The starting design is a 117-residue nanobody modelled against an IPExxxVDY family protein from a Bacteroidota bacterium. Every structure here is computed, and every verdict on binding is drawn from those structures, with nothing measured.

Target sequence: MRKTKFIVDHELEASVIGLVSTLKDYKLAWNINQVFKIDLFMQPELRIELVKDTDLSITNYLYSTEFQQIRLIKNKSNEANSGYLIPELVNFDFFIMISGENDLSSDDPVFDKMHTIKGINYFQLIDVSKLKSKDNFIF

Starting nanobody: QVQLQESGGGLVQAGGSLRLSCKASGIIFSSYIMTWYRQAPGKERELVALISSTGYDLTVDSVKGRFTISRDNVQNTVYLEMNNLKPEDTAVYYCNAVDPELGLEYWGQGTQVTVSS

A model of the two together, with the target as the first chain:
């Protein structure tokens, strides 16, 4: 079966790094800012409506320039009894989304800097193409 | 009562292989995200591999290409195939089950894997 729709489908145009961390979001954002020399600012929570009439309310930070956007996004919703932005990856507490001109590769210099960020127990570049929930990254 | 029972651990020489199993009871297994963690002496427990209810799987970079996670929803069992084992893989391996919709989480008792040089 071929796609016959007229324009670009809803593909995610960002690289996604999964983070395991017990830090509070504001401390993690501050640590990222210090290492990358950027200025992640807290934004209004992302409101995402799911199929089961469950709304997610997701903490997010944004740094935006002419050429790229970097977001820090919490996986677990702030709403009581709610779920996750990406339920398949419940083991990851946060995501960094980097959108702009270049996709990340495993040898990208960003990963050398990632290792110096205090409070990140583990990080990994996520292959989002196989995620059933990947459209939840599109706001 | 929910139970996760790991098996398949043991002593193996470097370069060898092991297959860990975790059999689940008392849950609707097919709806759970199944995860293997490991904990070496004096270290924090760390993620090794996960497999979602929809079949999405992820293996951490340190074991990628050597370890494979899989699940059998008929047998209510998750597996970890470990190949080309190294001494740094020595740890207690724990099975974990999470239902992300209900926020339920369960842990197994762990199985020891020891890789001798």
């Amino acid at each position: 079966m071929r796609k016959t729709k007229f324009i670009v489908d809803h593909e995610l145009e960002a690289s996604v790094i999964g983070l395991v961390s017990t830090l509070k979001d504001y401390k993690l954002a501050w640590n990222i800012n210090q290492v990358f020399k950027i200025d992640l600012f807290m934004q209004p929570e992302l409101r995402i409506e799911l199929v089961k009439d469950t709304d997610l309310s997701i903490t997010n930070y944004l740094y935006s320039t002419e050429f790229q956007q970097i977001r820090l996004i919490k996986n677990k919703s702030n709403e009581a009894n709610s779920g996750y932005l990406i339920p398949e990856l419940v083991n990851f507490d946060f995501f960094i989304m980097i959108s702009g001109e270049n996709d990340l590769s495993s040898d990208d210099p960003v990963f050398d800097k990632m290792h110096t960020i205090k409070g990140i127990n583990y990080f990994q570049l996520i292959d989002v193409s196989k995620l059933k929930s990947k459209d939840n990254f599109i706001f | 009562q929910v139970q996760l029972q790991e098996s398949g651990g043991g002593l193996v020489q470097a370069g060898g292989s092991l297959r860990l199993s975790c059999k689940a009871s008392g849950i609707i297994f097919s709806s759970y995200i199944m995860t293997w963690y490991r904990q070496a002496p004096g270290k924090e427990r760390e993620l090794v591999a996960l497999i979602s209810s929809t079949g999405y799987d992820l293996t951490v970079d340190s074991v990628k290409g050597r370890f494979t996670i899989s699940r059998d929803n008929v047998q209510n069992t998750v597996y970890l195939e470990m190949n080309n084992l190294k001494p740094e893989d020595t740890a207690v391996y724990y099975c974990n089950a999470v239902d992300p919709e209900l926020g339920l989480e369960y842990w197994g008792q762990g199985t020891q894997v020891t890789v001798s040089s």

Numbering runs sequentially along each chain, without an antibody scheme. The nanobody sits across the target's loop from Pro87 to Phe92, where its framework residues Thr35 and Tyr37 hydrogen-bond to the target's Asn91. CDR2 and the adjoining framework reach the target's strand at Tyr122 and Gln124 and the loop beyond, while CDR3 meets the target's Tyr84 and Lys52. Each variant carries replacements in the template, the best design up to that point.

Leu58, in the binder's CDR2, rests against the target's Phe92 and Gln124. Does L58W bring about stronger predicted binding than the starting design's? No, predicted binding weakens sharply, and the variant has no reliable placement on the target. Tryptophan is probably too bulky for the space between loop and strand.

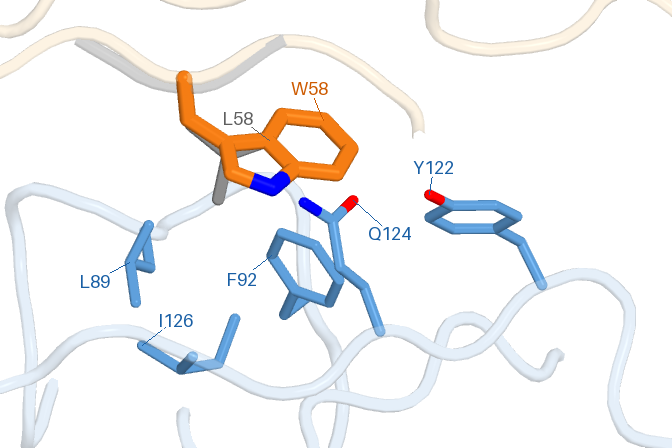
L58W laid onto the template's pose near the target's Phe92 and Gln124, with the old side chain gray, the new one orange and target residues blue. In every panel, a dashed line is a polar contact in that particular model; the discussion ignores those that don't recur across predictions.

Ser52 of CDR2 lies against the target's Glu88. Is S52A a predicted upgrade over the template? Yes, it is an upgrade, and it becomes the template. Alanine keeps the same contact, so the contacts do not explain the gain. Perhaps the serine hydroxyl is partly buried without a good partner.

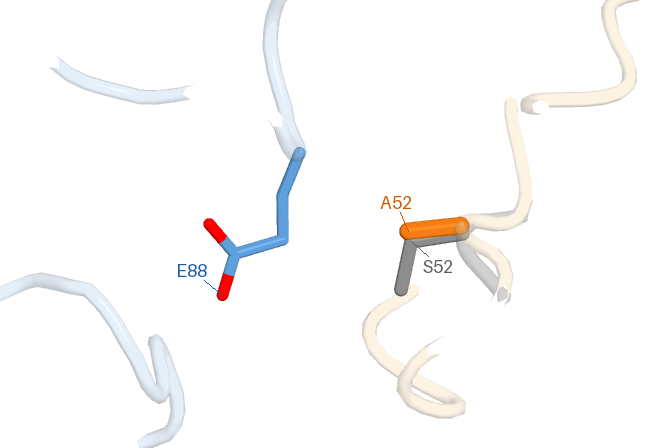
S52A beside the target's Glu88.

The binder's Leu50 touches the target's Leu89 and Asn91. Following L50Y, how does the variant compare with the template? It is predicted to bind far worse, with no dependable docking. A rigid aromatic ring likely crowds a spot that leucine already fills.

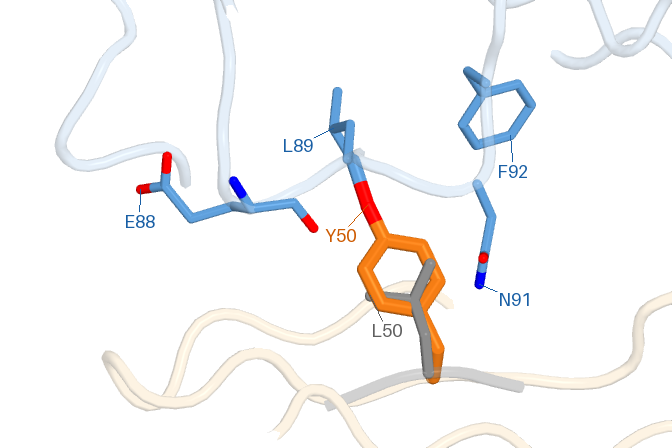
L50Y near the target's Leu89, Asn91 and Phe92.

The binder's Thr59 hydrogen-bonds through its backbone to the target's Gln124. After T59I, is the variant expected to bind more or less avidly? Apparently neither, and the template stays. The hydrogen bond survives, as suits a contact that needs no side chain. Elsewhere, the variant gains a salt bridge from Glu101 to the target's Lys52, with no clear benefit.

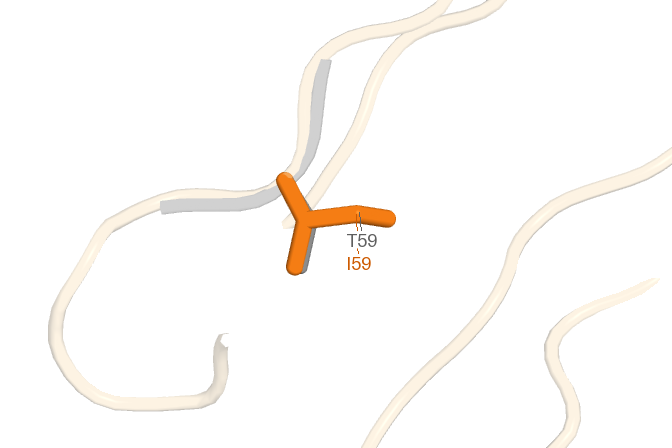
T59I, with no target residue close enough to draw.

Tyr56 of CDR2 nestles among the target's Glu88, Leu89, Lys130 and Leu131 and hydrogen-bonds to the backbone of its Asp127. Does Y56V strengthen predicted binding? No, it weakens greatly, and the complex becomes uncertain. Valine presumably cannot span this site, and it has no hydroxyl to offer.

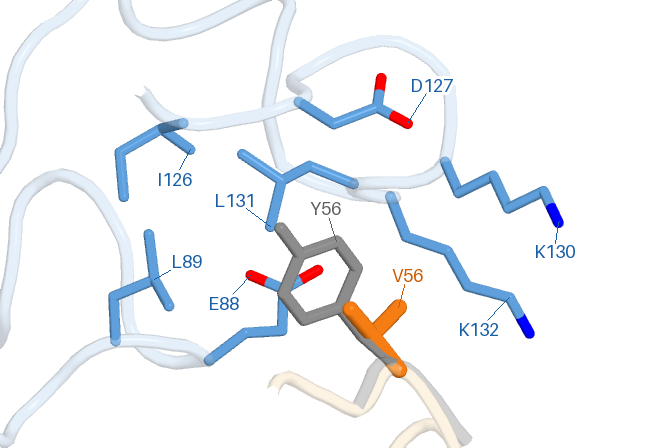
Y56V laid onto the template's pose near the target's Leu89, Asp127, Lys130 and Leu131.

The binder's Thr54 contacts the target's Glu88 and Lys132. Is T54D an upgrade for predicted binding? No, it is a sideways move and is not kept. Aspartate puts a negative charge close to the target's Glu88, and the binder's Tyr56 loses touch with the target's Leu89. The nearby positive lysine may offset the repulsion.

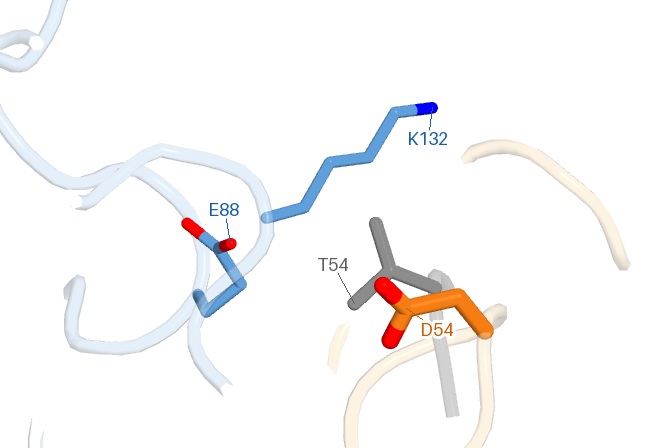
T54D with the target's Glu88 and Lys132.

The template still has Leu58 against the target's Phe92 and Gln124. Following L58T, how does predicted binding compare? It is much worse, and no convincing complex forms. Threonine is shorter and more polar, so it probably leaves the phenylalanine poorly covered. Taken with the tryptophan result, this suggests a need for a medium-sized hydrophobic side chain.

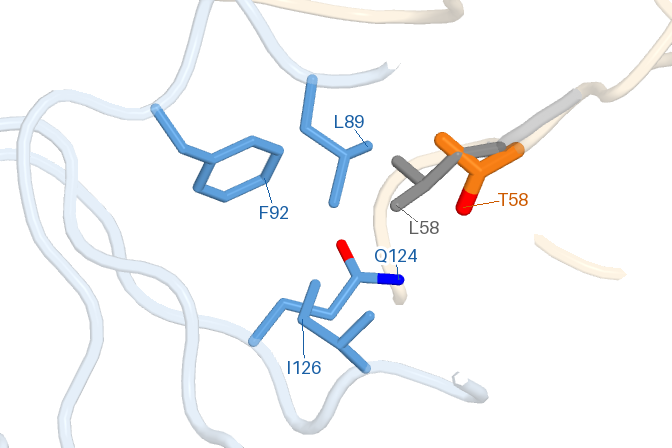
L58T laid onto the template's pose near the target's Phe92 and Gln124.

Ile33, in CDR1, touches the target's Val90, while Leu58 meets its Phe92 and Gln124. After I33L and L58T together, does the modelled binder hold on more or less avidly? Far less avidly, it seems, with its position left in doubt. L58T does comparable damage alone, so this variant says little about leucine at position 33.

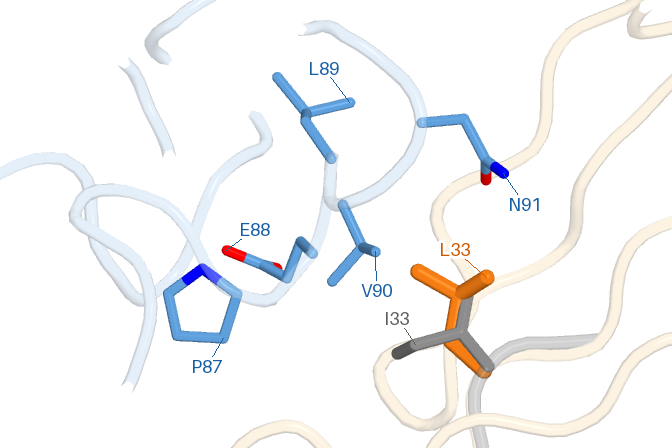
I33L near the target's loop from Pro87 to Asn91.

Pro100 of CDR3 sits against the target's Tyr84, Pro87 and Val90. Does P100R bring about stronger predicted binding? No, it falls steeply, and the variant finds no trustworthy pose. Proline offers this largely nonpolar patch a compact ring and stiffens the binder's loop. Long, charged arginine probably forfeits both advantages.

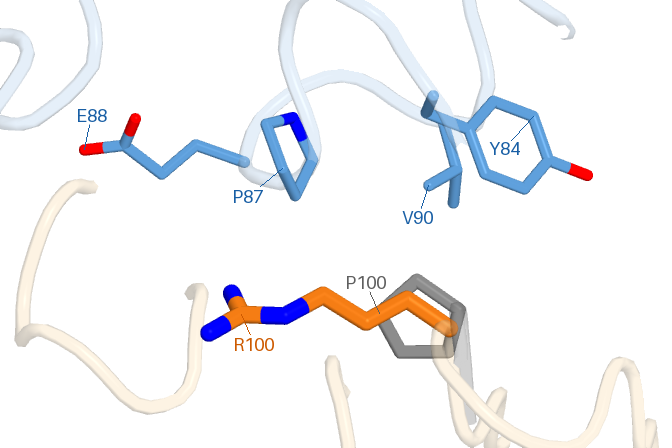
P100R near the target's Tyr84, Pro87 and Val90.

The binder's Tyr56 still touches the target's Glu88, Leu89, Lys130 and Leu131 and bonds to the Asp127 backbone. Is Y56K a predicted upgrade? No, it is a large downgrade, with no settled binding position. Lysine has the length that valine lacks, but neither has a broad ring, and the positive charge may sit badly near the target's Lys130 and Lys132.

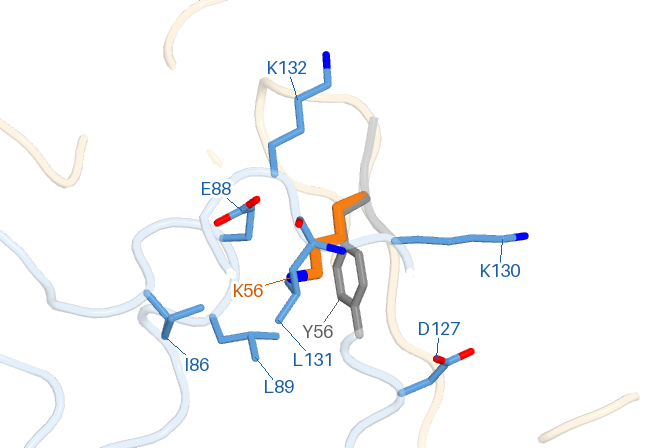
Y56K laid onto the template's pose near the target's Glu88, Leu89, Asp127 and Lys130.

Neither Ile28 in CDR1 nor Gly103 in CDR3 makes lasting contact with the target. Following I28T and G103D, how does the variant compare? It is predicted to bind better and becomes the template, carrying both replacements along with Ala52. Thr28 also has no stable partner, while Asp103 forms a salt bridge with the target's Lys76. That charge pair is a plausible source of the gain, though neither replacement is tested alone.

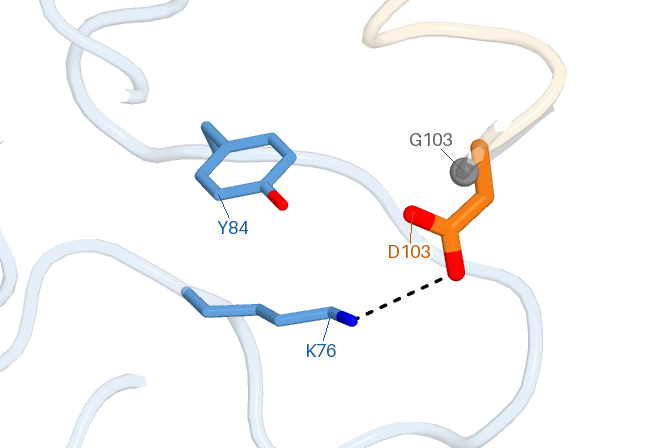
G103D with the target's Lys76 and Tyr84.

The binder's Ala52 touches the target's Glu88, and its Thr54 touches both Glu88 and Lys132. After A52N and T54D, is predicted binding more or less avid? Much less avid, it seems. Asn52 still meets Glu88, and Asp54 even forms a salt bridge with Lys132. However, the binder's Leu50 loses the target's Leu89, Leu58 loses the target's Gln124, and Tyr56 loses its hydrogen bond to the target's Asp127.

Since T54D alone is neutral on an earlier template, the larger asparagine, or the combination, may be pushing CDR2 out of place. A new salt bridge need not make up for disturbed neighbours.

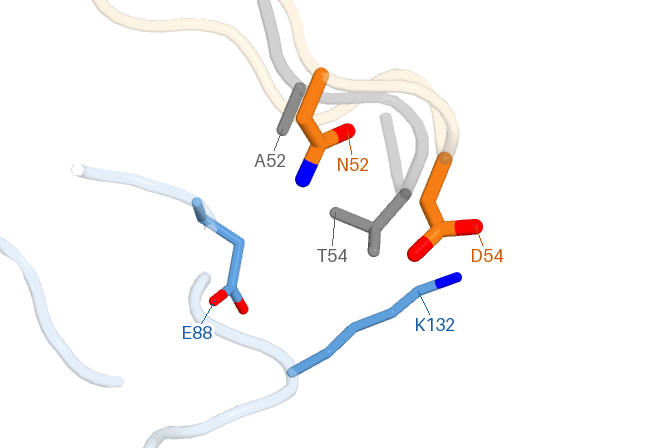
A52N and T54D with the target's Glu88 and Lys132.

The binder's Ile33 meets the target's Val90, and Leu50 meets its Leu89 and Asn91. Do I33P and L50F bring about stronger predicted binding? No, it weakens drastically, and the docking is unreliable. Phenylalanine may crowd position 50 as tyrosine seems to, and proline may distort the backbone at the end of CDR1. Their effects cannot be separated.

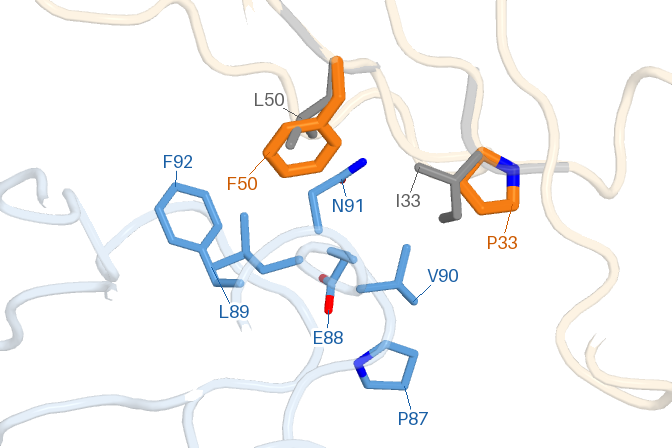
I33P and L50F laid onto the template's pose along the target's loop from Pro87 to Phe92.

The template's Ile33 offers the target's Val90 a purely nonpolar contact. Is I33N an upgrade for predicted binding? Yes, and it becomes the template. Asn33 trades that contact for a hydrogen bond to the backbone of the target's Pro87, and the binder's Asp103 gains one to the target's Tyr84. The exposed backbone of this loop apparently rewards a polar partner more than the valine rewards a greasy one.

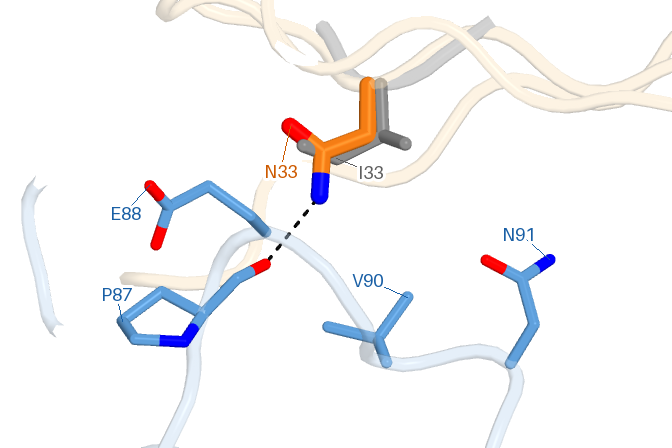
I33N near the target's Pro87 and Val90.

Asn33 now hydrogen-bonds to the target's backbone at Pro87, and Tyr56 does so at Asp127 from its place among the target's Glu88, Leu89, Lys130 and Leu131. Following N33L and Y56F, how does the variant compare? It is predicted to bind worse. Leu33 leans on the target's Glu88 and Phe56 keeps the ring's contacts, but both backbone bonds vanish.

The binder's Thr54 gains a hydrogen bond to the target's Glu88, and Pro100 a contact with the target's Val90, seemingly without compensating. Either replacement could be responsible. The drop is milder than with valine or lysine at position 56, which suggests that the ring itself matters.

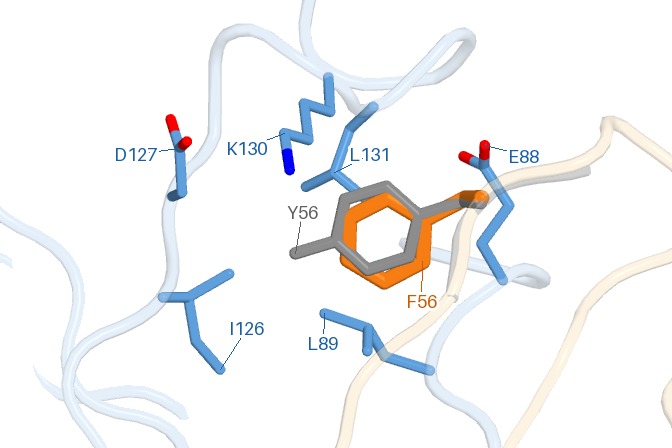
Y56F near the target's Leu89, Asp127, Lys130 and Leu131.

Asn33 bonds to the target's Pro87 backbone, and Glu101 of CDR3 forms a salt bridge with the target's Lys52. After N33F and E101D, is the variant expected to bind more or less avidly? Far less avidly, it seems. Phe33 lies against the target's Pro87 and Glu88 without the hydrogen bond, and Asp101, perhaps too short to reach the lysine, has no lasting partner.

The binder's Pro100 gains contact with the target's Val90, but Thr54 parts from the target's Glu88 and Asp103 loses its bond to the target's Tyr84. Lost polar contacts and added bulk may both contribute, and neither replacement is isolated.

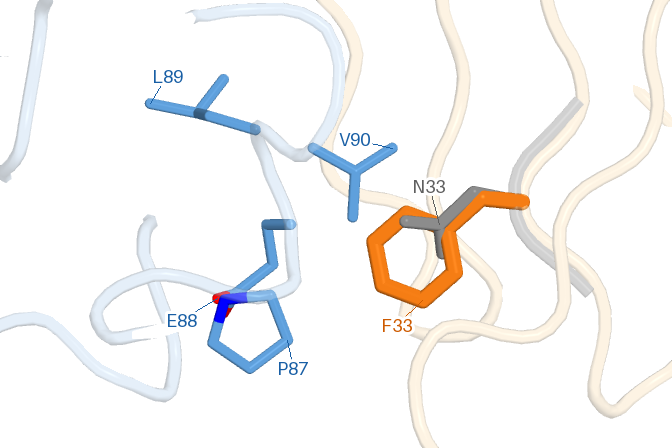
N33F near the target's Pro87, Glu88 and Val90.

The best design overall carries I28T, I33N, S52A and G103D. It is predicted to bind far better than the starting design, and its interface is modelled with confidence.

Final nanobody: QVQLQESGGGLVQAGGSLRLSCKASGITFSSYNMTWYRQAPGKERELVALIASTGYDLTVDSVKGRFTISRDNVQNTVYLEMNNLKPEDTAVYYCNAVDPELDLEYWGQGTQVTVSS

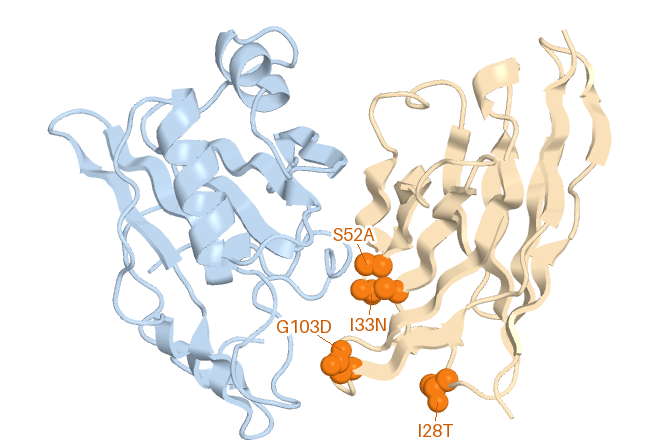
The final complex, with the target pale blue, the binder pale orange and the side chains that differ from the start as orange spheres.

Against this target, the predictions favor a close-fitting hydrophobic core. The binder's Leu50 and Leu58 cover the target's Leu89 and Phe92, Tyr56 supplies a ring and a hydrogen bond to the target's Asp127 backbone, and Pro100 meets the target's Tyr84 and Pro87. Aromatics at 50, tryptophan or threonine at 58, valine or lysine at 56, and arginine at 100 are best avoided. Position 52 does best with a small alanine, while 54 and 59 each tolerate the replacement tried alone there.

Around that core, the predictions favor polar groups that reach a definite partner. These are Asn33 for the target's Pro87 backbone and, with less direct evidence, Glu101 for the target's Lys52 and Asp103 for its Lys76 and Tyr84. The framework's Thr35 and Tyr37, though never varied, bond to the target's Asn91 in both the starting and final designs. An added contact appears worthwhile only when the core keeps its fit.